# Reading substitutions in a minibinder against ribosomal protein bS16

Target, small ribosomal subunit protein bS16: MIKLRLRRMGAKKQPHYRIVAAEARSPRDGRFIEVVGYYNPKTNPATVKVNAERAKYWLDHGAQPTETVRTLLVRTGVLPGRVNGAPAPAEESPAETSTTEESATEE

Starting binder, an 88-residue minibinder: SNYFLDRYNFSISYLNPDMGKVLNAYQEGKSLDEGADEIVESKRENYRKYYPGMSESEIEEEVEDFREDFEDLVEGVKEYIEEEKKRQ

The binder's helix 1 lies along target P41, A46, V48 and R75. Its helix 4 meets target L6, Y17 and Y39 and sets acidic side chains against target K3, R5, R8 and R28. All structures and binding outcomes here are computed, not measured.

Substitutions are always in the binder, and each design is compared with the baseline, the best design so far.

## S42E and N46W

S42 and N46, in helix 3, make no lasting target contact. With S42E and N46W, does predicted binding go down?

Result: Yes, it drops. The variant cannot be placed reliably, and the old contacts do not explain why.

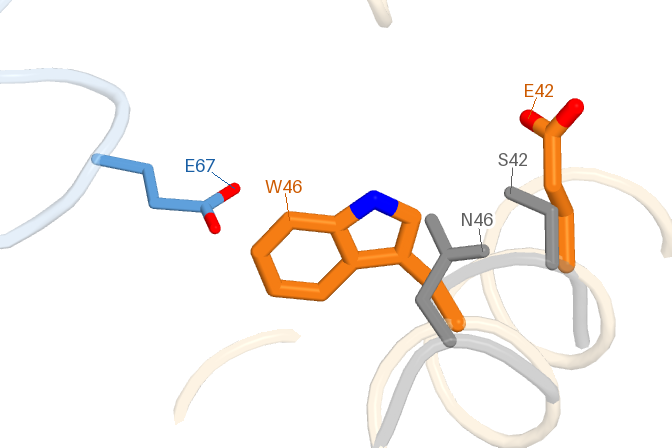
N46W and S42E overlaid on the earlier pose near target E67, with old side chains gray, new ones orange and target residues blue. Here and below, any dashes link polar atoms that lie close in one sampled model; the text goes by what most predictions agree on, which may be fewer bonds.

## L15S and D72E

Binder L15 nestles against target A46, V48, L72 and R75, while binder D72 touches target Y17 and pairs with R8. Statement: L15S with D72E would impair recognition. True?

Result: True, predicted recognition is impaired, and the binding geometry becomes uncertain. Serine may be too small and polar for this patch, though D72E could contribute.

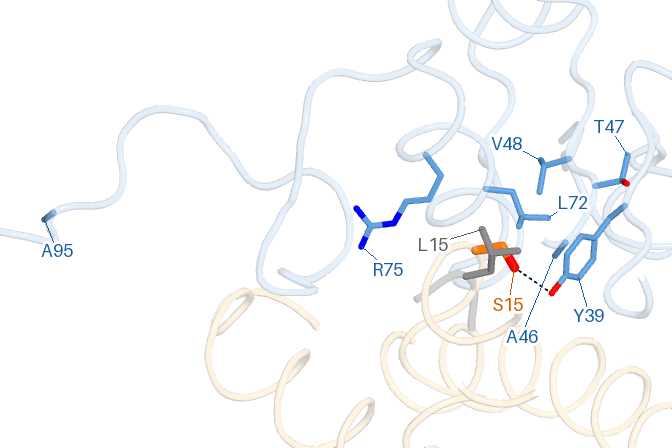
L15S beside target A46, V48, L72 and R75.

## E62R and Y80I

In helix 4, E62 grazes target K3, and Y80 rests on target K42, T43 and N44. Is the E62R, Y80I variant predicted to bind more strongly?

Result: Yes, it appears to. The binder repositions, I80 meets target P15, P41 and K42, and R62 only brushes the target. Isoleucine may suit the nonpolar proline rings, but neither substitution is tested alone. Both enter the baseline.

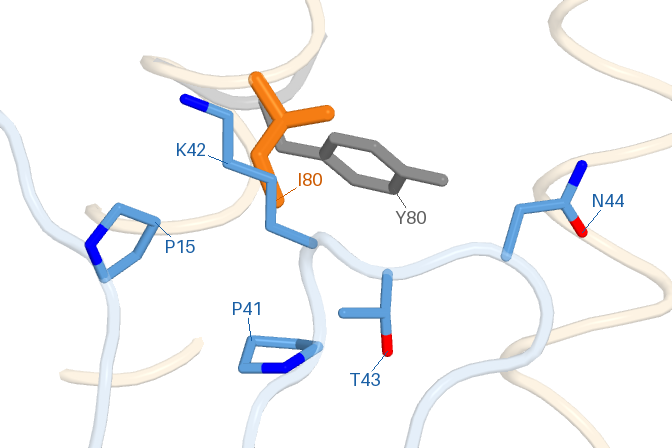
Y80I among target P15, P41, K42, T43 and N44.

## L73D and E83K

Binder L73 sits against target L6, Y17 and Y39, and binder E83 forms a salt bridge with target K42. Is binding lost with L73D and E83K?

Result: Yes, predicted binding declines sharply, with no dependable arrangement. Burying a charge among hydrophobic residues and facing lysine with lysine could both be costly.

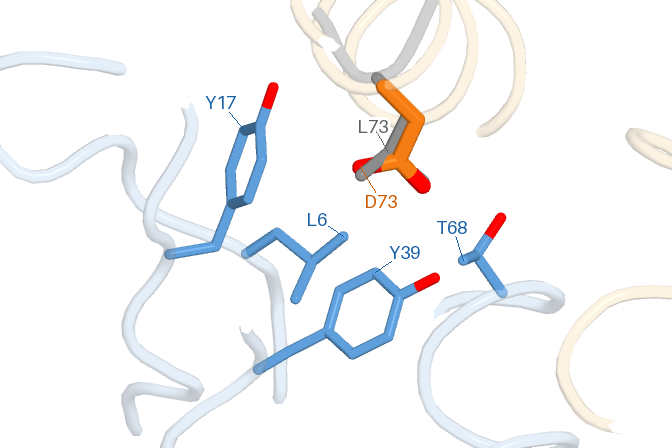
L73D overlaid on the earlier pose near target L6, Y17 and Y39.

## K43Q and E83A

Binder K43 and E83 form salt bridges with target E67 and K42, respectively. Does the K43Q, E83A variant lose affinity?

Result: Yes, much predicted affinity is lost, and docking is uncertain. Neutral side chains cannot keep these charge pairs, which may explain the loss.

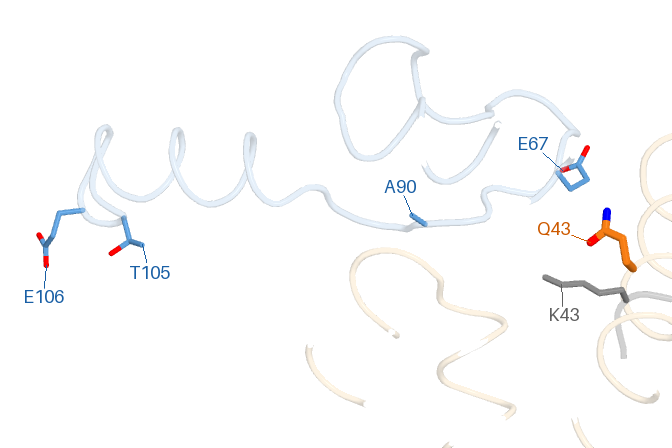
K43Q near target E67.

## D69N

Binder D69 touches target L6 and hydrogen-bonds to T66. What would you expect D69N to do to binding strength, if anything?

Result: Probably weaken it greatly, as the model finds no convincing placement. Asparagine is nearly the same size, so the negative charge or its hydrogen-bond acceptors likely matter on this basic surface.

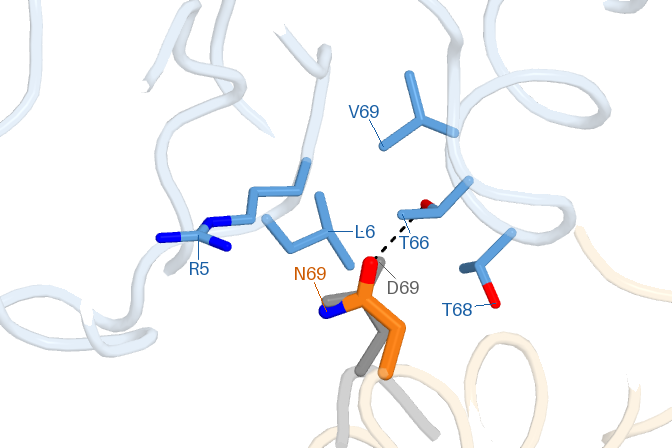
D69N beside target R5, L6, T66 and T68.

## I12E

Binder I12 only skims target Y39 and P41. With I12E, does predicted binding go down?

Result: No, it holds about steady. E12 hydrogen-bonds to target Y39, while binder L15 loses contact with that ring, perhaps an even trade. The baseline keeps I12.

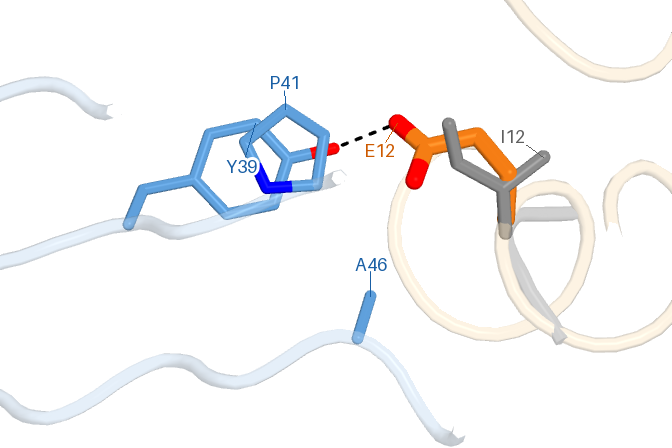
I12E near target Y39, P41 and A46.

## S11D and S42V

Binder S11 hydrogen-bonds to the backbone of target A46, while binder S42 has no regular partner. Statement: S11D with S42V would impair recognition. True?

Result: True, modelled recognition suffers. D11 keeps that bond and adds a backbone bond to target P41, while V42 stays unengaged. The binder moves, however, separating its L15 from target A46 and its E83 from target K42, which may outweigh the gains.

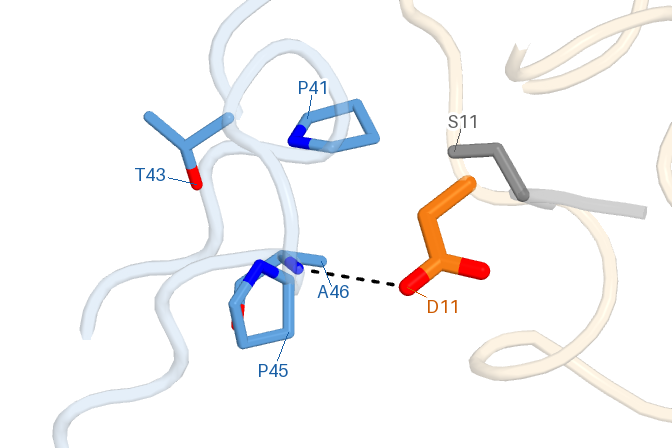
S11D near target P41 and A46, with the old binder overlaid on the new pose.

## N16L and N46W

Binder N16, in the loop after helix 1, lightly touches target Y39 and T68, while binder N46 makes no stable contact. Is the N16L, N46W variant predicted to bind more strongly?

Result: Yes, it appears stronger. In an adjusted pose, L16 fits against target Y39, T71 and L72, and W46 reaches target E67, P87 and the G85 backbone. Added nonpolar contact plausibly helps, although N46W lost earlier with a different partner and baseline. Both are carried forward.

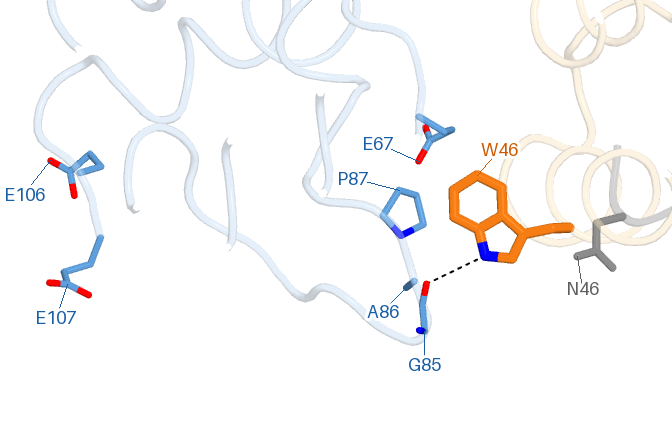
N46W beside target E67, G85 and P87.

## D65E and L73A

Binder D65 pairs with target K3, and binder L73 covers target L6, Y17 and Y39. Is binding lost with D65E and L73A?

Result: Yes, predicted binding falls steeply and the pose is unresolved. Alanine probably leaves a hydrophobic gap, and the longer glutamate may also misplace its charge.

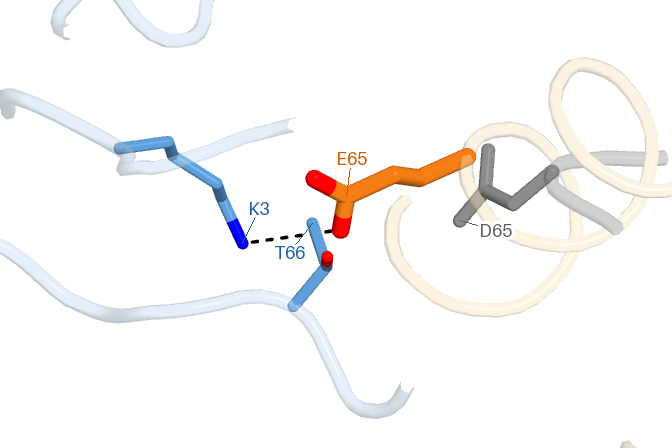
D65E near target K3 and T66.

## Y14K and D72L

Binder Y14 and D72 hydrogen-bond through their backbones to target R75 and Y17, respectively, and D72 now pairs with target R28. Does the Y14K, D72L variant lose affinity?

Result: No, it gains predicted affinity. Both backbone bonds survive, binder D69 takes over the salt bridge to target R28, and binder G76 bonds to target Y17. The charge at 72 thus seems dispensable, though the credit cannot be divided. Both join the baseline.

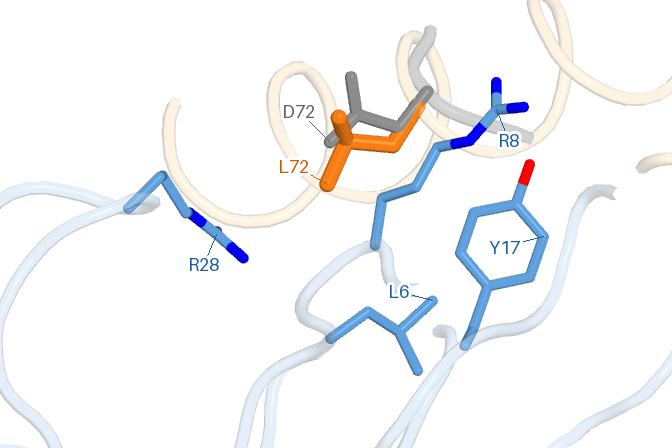
D72L among target L6, R8, Y17 and R28.

## L15T

Binder L15 contacts target A46, V48 and R75. What would you expect L15T to do to binding strength?

Result: Probably weaken it. T15 hydrogen-bonds to target Y39 but loses target A46 and the backbone bond to R75. The new polar contact apparently cannot replace leucine's nonpolar reach.

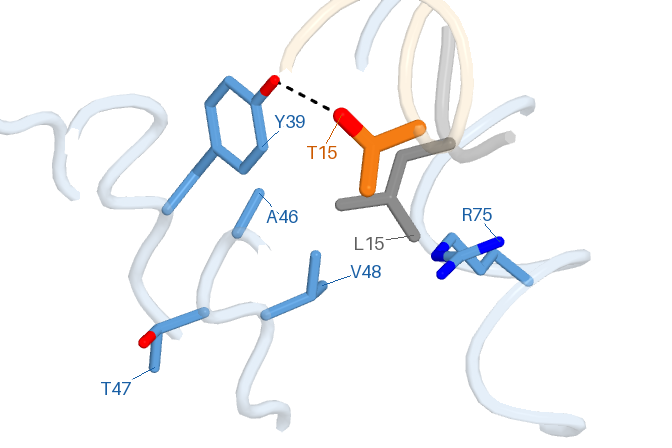
L15T among target Y39, A46, V48 and R75.

## F70L

Binder F70, in helix 4, makes only glancing contact with target T68. With F70L, does predicted binding go down?

Result: No, it goes up. L70 has no persistent target contact, but binder D65, D69 and L72 gain contacts with target T66, T68 and L6, respectively. The smaller side chain may let the helix settle closer. F70L is kept.

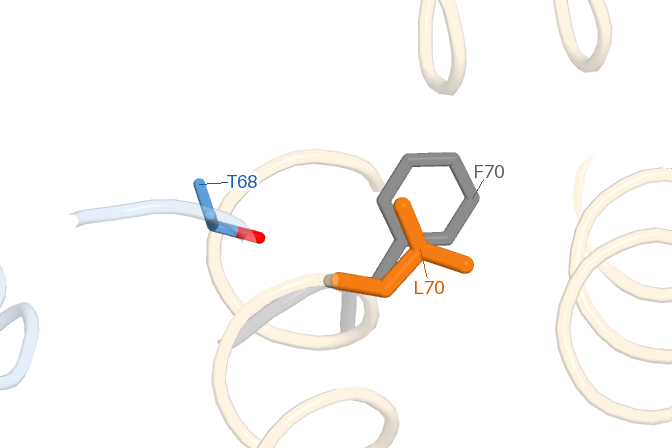
F70L near target T68.

## L15E

Binder L15 now spans target Y39, A46, T47, V48 and R75. Statement: L15E would impair recognition. True?

Result: True, predicted recognition is impaired. E15 retains only target Y39 and V48 and forms no salt bridge with R75, while binder Y8 and S11 lose hydrogen bonds. A charge seems ill suited to this largely nonpolar patch.

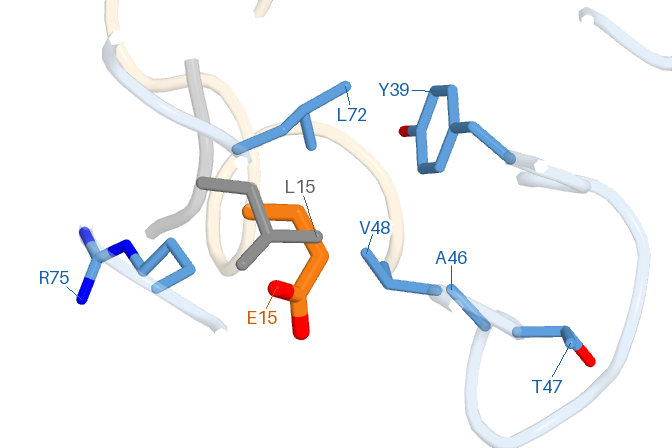
L15E among target Y39, A46, V48 and R75.

## L16A and D65F

Binder L16 lies against target Y39, T68, T71 and L72, while binder D65 touches target T66 and pairs with K3. Is the L16A, D65F variant predicted to bind more strongly?

Result: No, it appears far weaker. A16 scarcely reaches the target, and F65 leans on target K3 and R5 without offsetting their charge. Both lost packing and the lost salt bridge probably matter.

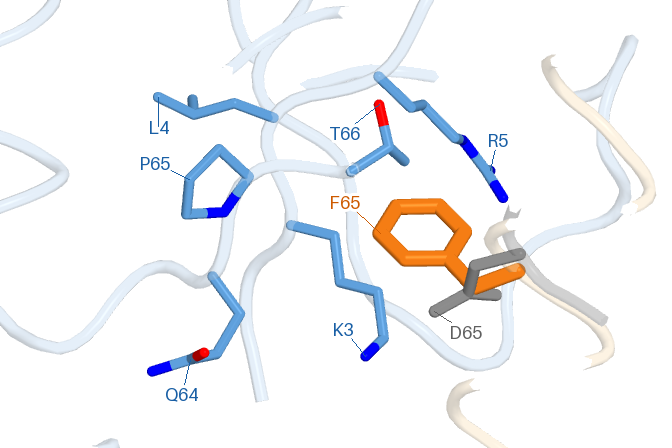
D65F near target K3, R5 and T66.

## R7K and E79Y

Binder R7 brushes target N44, while binder E79 pairs with target R8 and hydrogen-bonds to the K13 backbone. Is binding lost with R7K and E79Y?

Result: Yes, modelled binding declines. K7 is unengaged, and Y79 lies against target Q14 and P15. Losing glutamate's polar links seems likelier to matter than the conservative R7K.

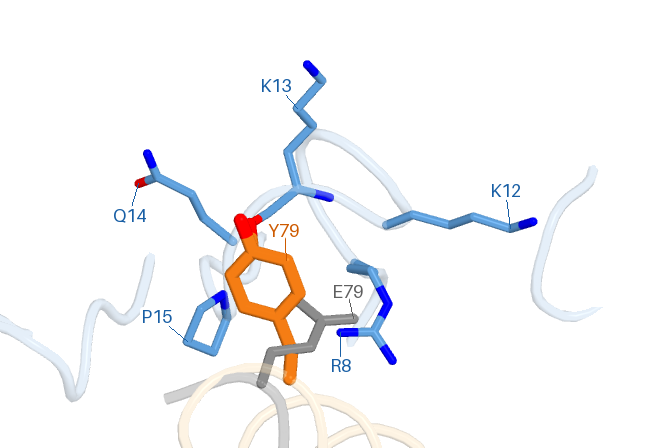
E79Y near target R8, K13, Q14 and P15.

## D65F and F66Q

Binder D65 forms its salt bridge with target K3, and binder F66 grazes target E67 and T68. Does the D65F, F66Q variant lose affinity?

Result: Yes, predicted affinity falls heavily. F65 touches target K3, R5 and T66, and Q66 bonds to the target E67 backbone, but binder Y47 loses its hydrogen bond to E67. The missing charge at 65 is again a suspect, though never tested alone.

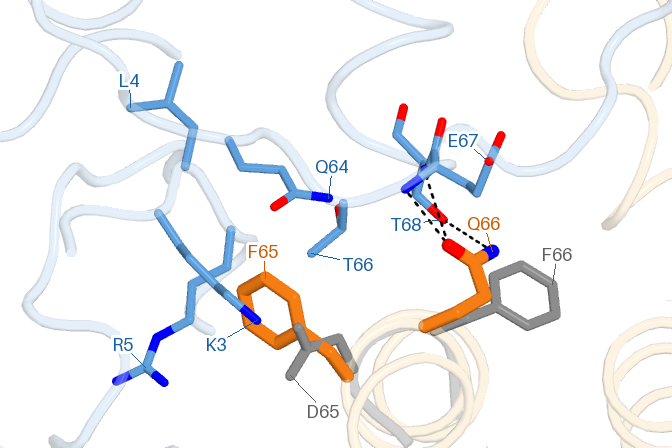
D65F and F66Q near target K3, R5, T66 and E67.

## I12G and K14R

Binder I12 rests on target P41, and the backbone of binder K14 bonds to target R75. What would you expect I12G with K14R to do to binding strength?

Result: Probably weaken it. R14 keeps the bond, but G12 loses contact. Glycine may loosen helix 1, which would fit the tolerance of helix-friendly glutamate there earlier.

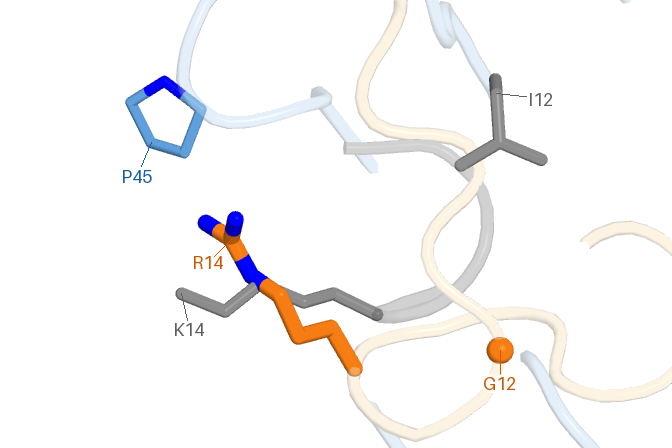
I12G and K14R near target P45, with the old binder overlaid on the new pose.

## The final design

The best design carries Y14K, N16L, N46W, E62R, F70L, D72L and Y80I. It is predicted to bind far better than the start, with a confidently modelled interface.

Final binder: SNYFLDRYNFSISKLLPDMGKVLNAYQEGKSLDEGADEIVESKREWYRKYYPGMSESEIEERVEDFREDLELLVEGVKEIIEEEKKRQ

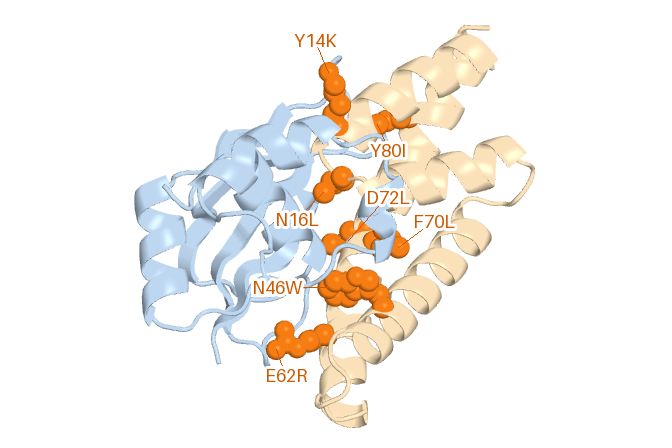
The final complex, with the target pale blue, the binder pale orange and side chains that differ from the start as orange spheres.

## What this target wants

The predictions favor nonpolar side chains at the centre of the interface: binder L15 and L16 over target Y39, V48 and L72, and binder L73 against target L6, Y17 and Y39. Binder W46, L72 and I80 extend the packing, though each arrives in a pair. The smaller leucine at binder position 70 seems to help indirectly.

They also favor acidic binder residues facing the target's basic ones: D69 near R28 and, on evidence from paired substitutions, D65 at K3 and E79 at R8.

The predictions argue against neutralizing binder D69, putting small or polar residues at 15 and, less certainly, shrinking 16 or 73, replacing D65 or E83, or putting glycine at 12.